Reshaping a nanobody against a Nakamurella ABM domain

The binder covers a surface where the target's strands meet its helices, a mixture of aromatic side chains and charges of both signs. The target is an ABM domain-containing protein from Nakamurella, possibly just one domain of it, and the binder is a nanobody. Nothing here is measured in a lab: structures are predicted, and each effect is judged by the prediction's interface score.

Target: MTGSGPRDVTYRRWRLRPGVPAEAVRDLLRARIAPHYRTLDPAVELDLEQLQDAAAVLAIARWPDRTSYDRATQGPAYQAWLEAYRPILDEWDRLVEFETEWFTRGLL

Starting nanobody: QVQLQESGGGLVQAGGSLRLSCAASGSDRRFYKMGWYRQAPGKQREFVAISRGGRTDYAGSVKGRFTISRDNAKNTVYLQMNSLEPEDTAVYYCNVGDSTPEYWGQGTQVTVSA

The predicted pose of the binder on its target:
């Protein structure tokens, strides 16, 4: 239970490539993606859900607020963070293919 | 505060071409993802093209006709639209971001006449 205000949330739907189990995507998220994001903002919350009616997963990122995000994503430290993230994203792209995305902001 | 400025929309006849531009300003950020979406009257906003970490992805309906490119030094994304069809008529929006909430432009109208 955090004391943060409303969160900005990013939803991304990814199709699983043929033969790829959702568990492989989960394992990559746990082993590489989530630890990398914690170096940017330790309060970021990542989640992964499998669609029941499609070979796809829903990746969810919840951020504590816009101000924290704006501060964390500026300057050379953030650029270095992005470069280090690239090989992790290459692994991700071998498992899934992007379909769509949308964004919400909590009202509470 | 990130601000997006879209340009390049207009009226064009079927078979014609347009080039949309979107410049991001208001911070030193280099955005991991820059992309284009569109919304036709009475329809939901739909994905058109994205450039993400050196990769590009296109909606099936525009593949082969549209090309996304970016100039990281200018923090600008482009959409070259060739072989335009009346079905491409929409307000085109650029957005930028990464795994976090994105910033959207105000949109630029593209109208393709038969």

Numbering runs sequentially along each chain, with no antibody scheme. Changed positions belong to the binder, and the residues they touch belong to the target. Each trial modifies the current lead, the best design so far, and is compared with it.

What happens with E to M at position 102, where the CDR3 glutamate forms a salt bridge with R12 and rests on F103? The variant is superior by the score and becomes the current lead. Methionine keeps the F103 contact and its backbone hydrogen-bonds to R66, while binder R30 gains a hydrogen bond to Q79. A nonpolar chain may suit this aromatic neighbourhood better than a charge.

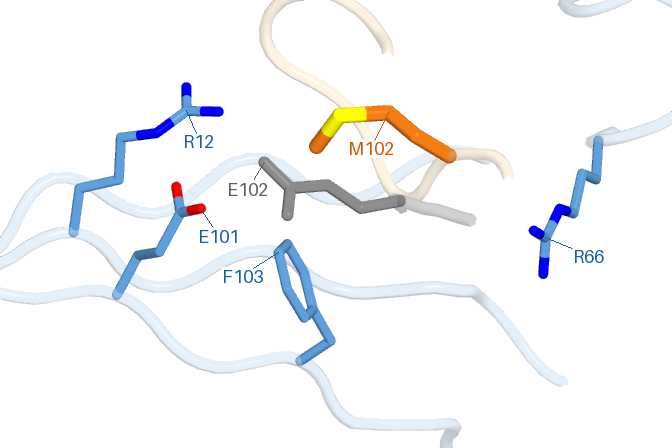
E to M at position 102 near target R12, R66 and F103, with the old side chain gray, the new one orange and the target blue. Each close-up shows one of several predicted models, with close polar atoms joined by dashes; the description keeps to bonds found in a majority of the models.

How about R to W at position 29, R to E at position 30 and R to I at position 52? These arginines respectively hydrogen-bond to T73 beside Q74, hydrogen-bond to Q79, and pair with D93 while lying against W14. The set is predicted to be severely damaging, with no reliable placement of the binder. Lost polar contacts could be responsible, but no single change can be blamed.

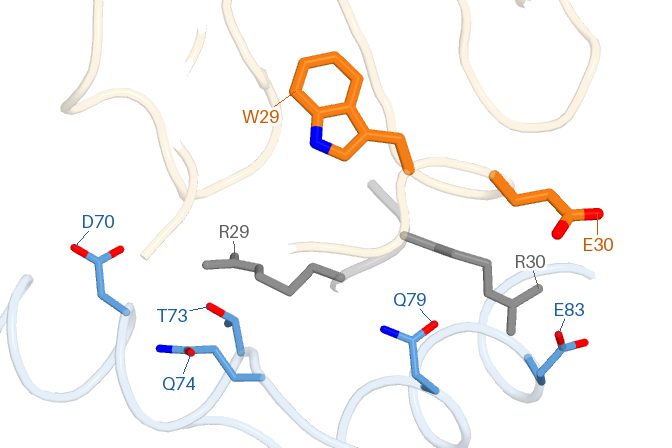
R to W at position 29 and R to E at position 30, overlaid on the earlier pose near target T73, Q74 and Q79.

Now take Y to H at position 32 with R to F at position 55. What follows when the tyrosine on L82 and L89 and an arginine paired with D93 are both replaced? The result is far inferior by the score, and its pose is uncertain. Histidine may cover leucines poorly, and phenylalanine cannot form a salt bridge; either could matter.

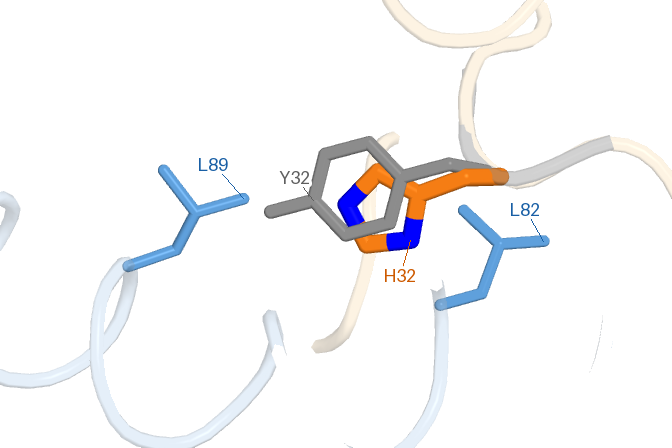
Y to H at position 32, overlaid on the earlier pose near target L82 and L89.

What of D to E at position 57 with P to S at position 101? The aspartate lies against F98, and the proline only grazes D8, T10, R66 and F103. Together they are predicted to be very damaging, leaving no dependable pose. Such modest contacts do not explain the loss.

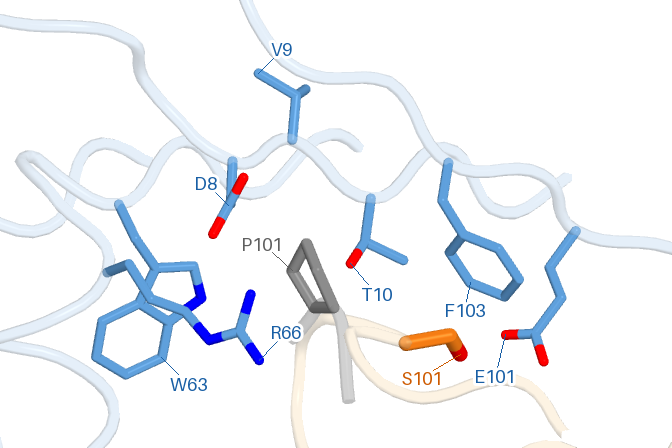
P to S at position 101 near target D8, T10, R66 and F103.

And P to L at position 101 alone, at that same lightly touching proline? It is far inferior by the score, with no convincing complex. Proline restricts the backbone, so its job may be to shape CDR3.

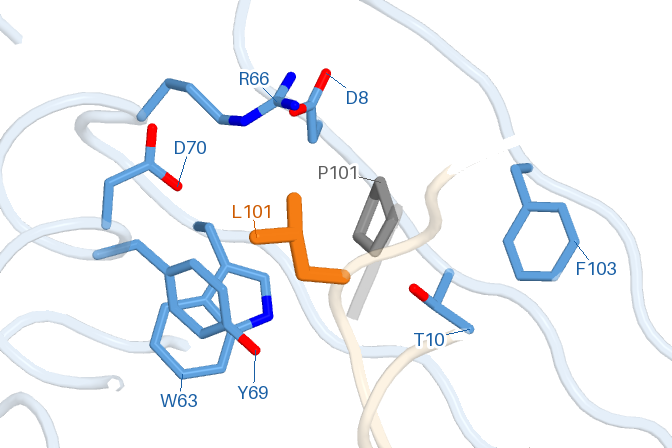
P to L at position 101 near target D8, T10, R66 and F103.

How does N to D at position 95 fare, where the asparagine just brushes F103? It is inferior by the score. The new carboxylate sits near E101, suggesting repulsion, and binder R30 loses its hydrogen bond to Q79.

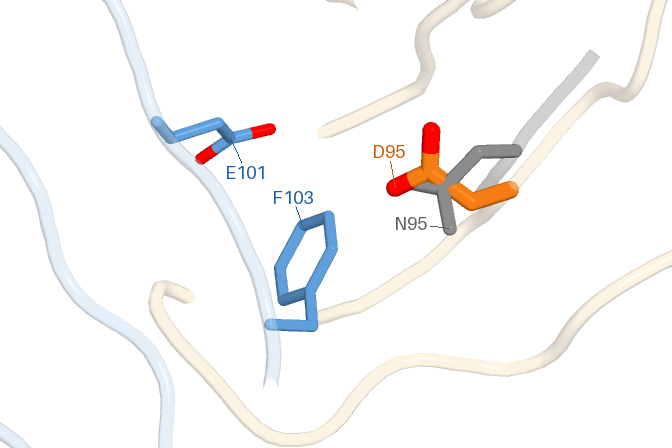
N to D at position 95 near target E101 and F103.

The CDR1 lysine pairs with E101 but also sits near positive R12, so what does K to D at position 33 do? It is predicted to be highly damaging, and the binder finds no reliable pose. Facing E101 with another acid probably costs more than any attraction to R12 repays.

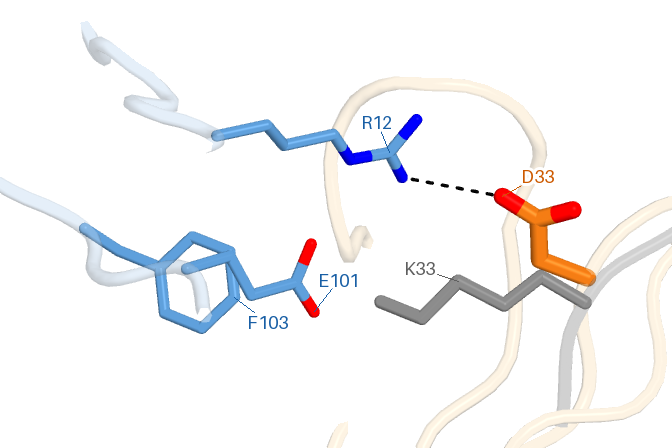
K to D at position 33 near target R12 and E101.

What about K to A at position 33 with R to E at position 55, replacing partners of E101 and D93? The pair is far inferior by the score, without a trustworthy pose. Two salt bridges are given up at once, so their contributions cannot be separated.

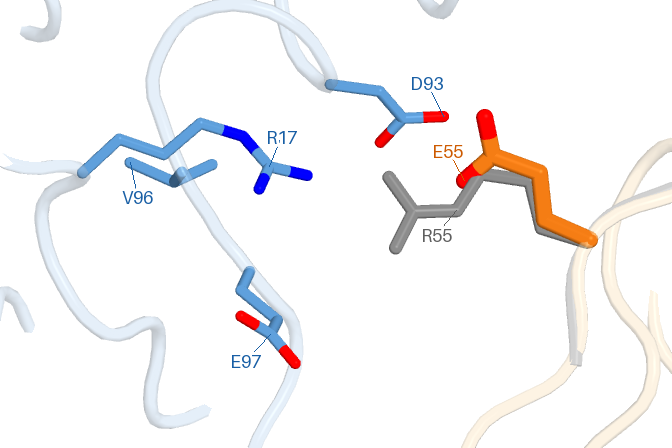
R to E at position 55, overlaid on the earlier pose near target D93 and E97.

Next come K to S at position 33, D to G at position 98 and T to L at position 100. What happens when the E101 partner, an aspartate hydrogen-bonded to Y78 and through its backbone to R12, and a threonine against W63 all change? The combination is predicted to be severely damaging, with no settled pose. Losing the charge at 33 is a plausible but unisolated cause.

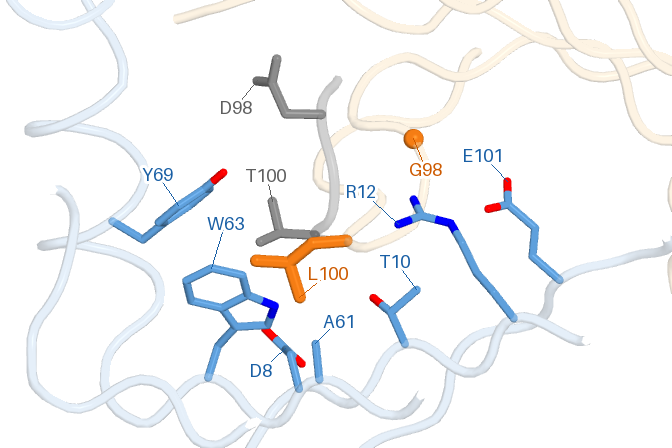
T to L at position 100 and D to G at position 98, overlaid on the earlier pose near target R12, W63 and Y69.

Where does S to D at position 99 lead, given that the serine's backbone hydrogen-bonds to R12? It is predicted to be tolerated, scoring about the same, and the current lead stays. Aspartate adds a salt bridge with R12 and hydrogen bonds to T10 and target Y37, while binder R29 slips off Q74. The cost of stripping water from a charge may offset the new bonds.

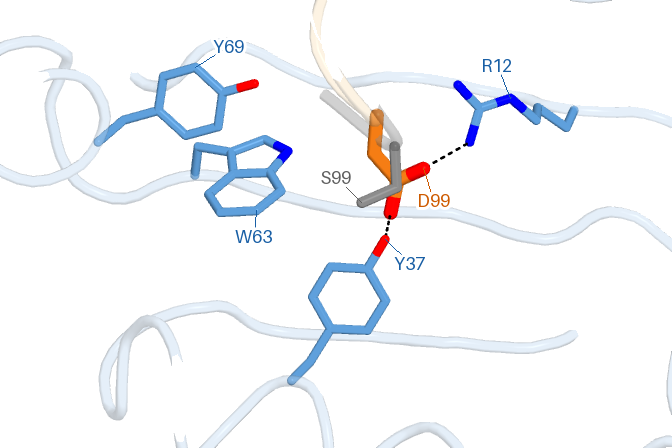
S to D at position 99 near target R12 and Y37.

What comes of G to N at position 53, R to E at position 55 and T to G at position 100? The old residues skim R86, pair with D93 and lean on W63, respectively. The variant is far inferior by the score and cannot be placed with confidence. An acid facing D93 is again a suspect, though the other changes may contribute.

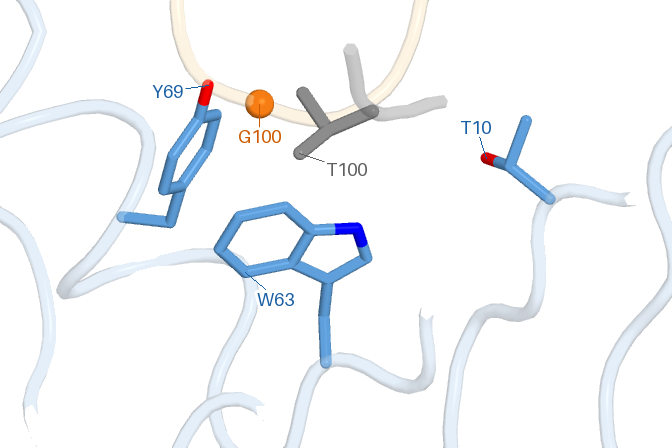
T to G at position 100, overlaid on the earlier pose near target T10, W63 and Y69.

Consider R to K at position 29, R to T at position 52 and S to D at position 99. How does the design respond at these contacts with T73 and Q74, W14 and D93, and R12? The trio is predicted to be very damaging, and no clear pose emerges. Since the aspartate is tolerated alone, suspicion falls on one or both arginine replacements.

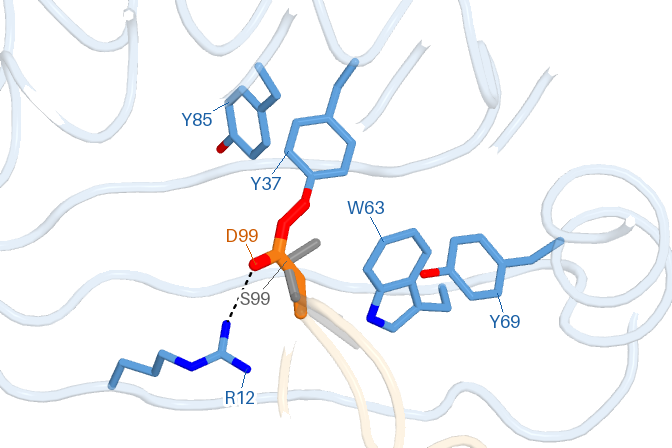
S to D at position 99 near target R12, Y37 and W63.

What about R to L at position 29 by itself, where arginine meets T73 and Q74? It is far inferior by the score, again lacking a credible pose. Leucine's side chain cannot hydrogen-bond, which probably makes it a poor partner for this polar loop.

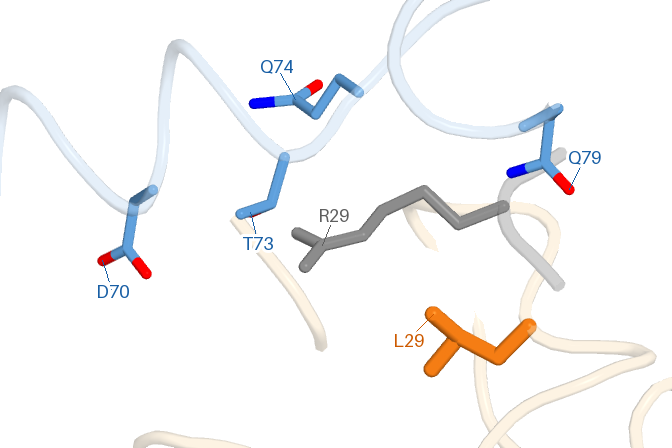
R to L at position 29, overlaid on the earlier pose near target T73 and Q74.

How do K to R at position 33, I to Q at position 50 and T to I at position 100 fare, at the contacts with E101, F98 and W63? They are predicted to be advantageous, and all three enter the current lead. Arginine keeps the salt bridge and glutamine stays on F98. Isoleucine touches D8, W63 and Y69, and its backbone hydrogen-bonds to Y69. Better aromatic coverage may help, although binder R30 loses its bond to Q79.

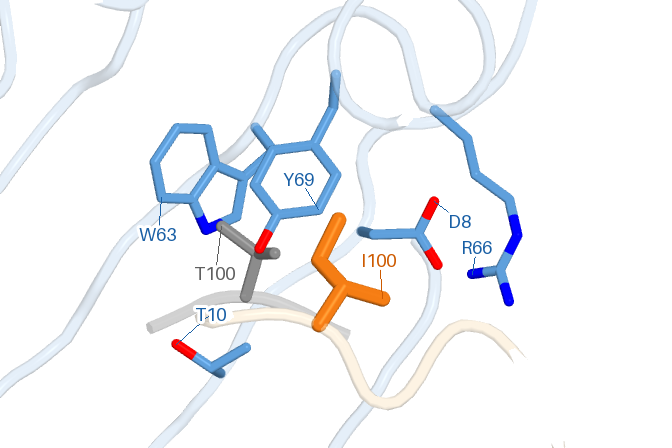
T to I at position 100 near target D8, W63 and Y69.

What does I to T at position 100 do, restoring threonine where isoleucine meets D8, W63 and Y69? The reversal is inferior by the score. Threonine hydrogen-bonds to T10 and W63 but loses Y69. This isolates a contribution from isoleucine, probably its larger nonpolar surface.

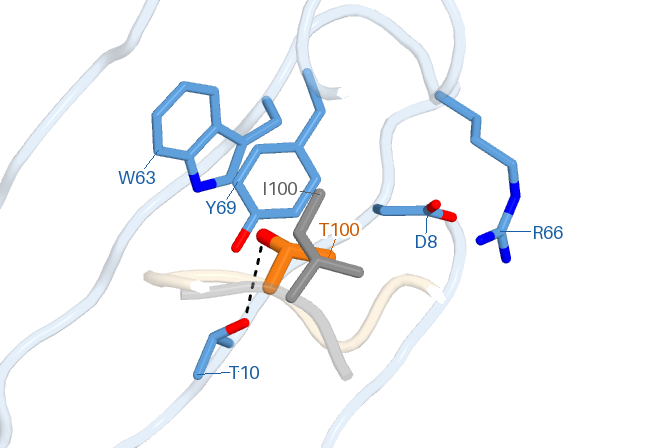
I to T at position 100 near target T10, W63 and Y69.

Then what of D to Y at position 57, where aspartate rests on F98? It is predicted to be damaging. Tyrosine reaches both W14 and F98, but binder R52 loses its salt bridge with D93 and approaches R12, and binder Y32 leaves L89. The bulky ring seems to disturb useful contacts.

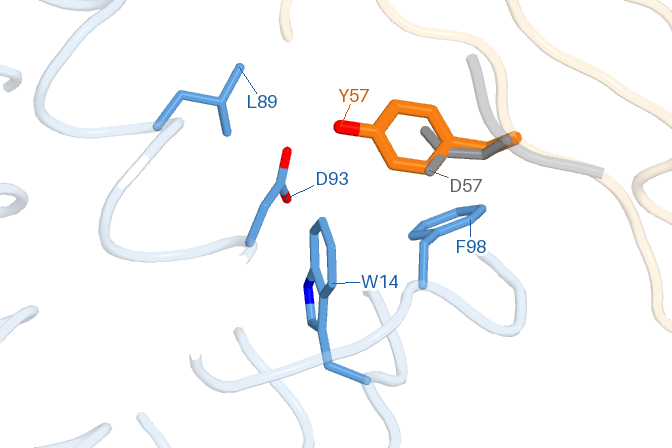
D to Y at position 57 near target W14, D93 and F98.

What happens with D to G at position 98 and S to G at position 99? In the current lead, the aspartate hydrogen-bonds to Y78, and the serine to T10, R12, W63 and Y69. The pair is superior by the score and is carried forward. G98 makes only glancing contact, G99 keeps backbone bonds to R12 and Y69, and binder I100 loses its bond to Y69. Contacts do not explain the gain; perhaps glycines let the loop settle with less strain.

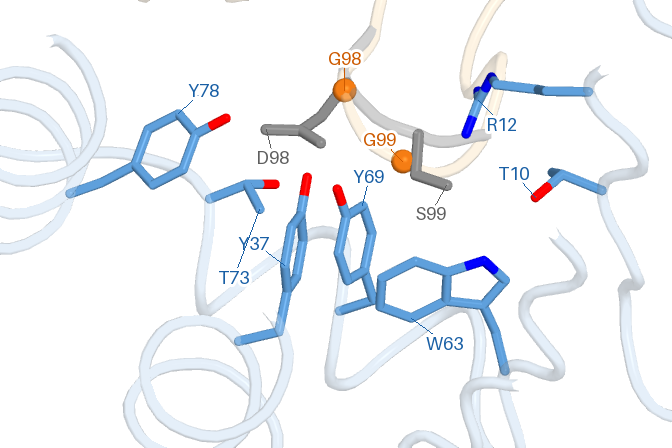
D to G at position 98 and S to G at position 99 near target R12, Y69 and Y78.

This design is the overall best, far superior to the start by the score and with a confidently predicted interface. It carries R33, Q50, G98, G99, I100 and M102.

Final nanobody: QVQLQESGGGLVQAGGSLRLSCAASGSDRRFYRMGWYRQAPGKQREFVAQSRGGRTDYAGSVKGRFTISRDNAKNTVYLQMNSLEPEDTAVYYCNVGGGIPMYWGQGTQVTVSA

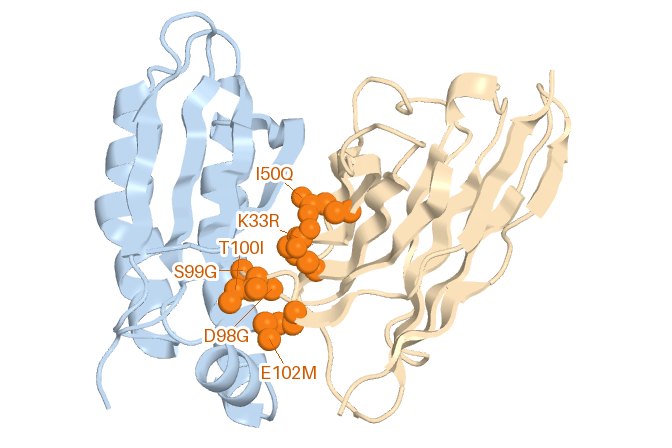
The final complex, with the target pale blue, the binder pale orange and side chains that differ from the start as orange spheres.

What does this target want? The predictions favor positive binder side chains facing its acids: R33 at E101, and R29 at D70 and the T73 loop. R52 and R55 at D93 look worth keeping, as does Y32 over L82 and L89, though none was changed alone. In CDR3, they favor isoleucine at 100 against W63 and Y69, proline at 101, methionine at 102, and paired glycines at 98 and 99, with the backbone bonding to R12 and Y69. They disfavor acids at 33 or 95 near E101, leucine at 29 or 101, and a bulky tyrosine at 57.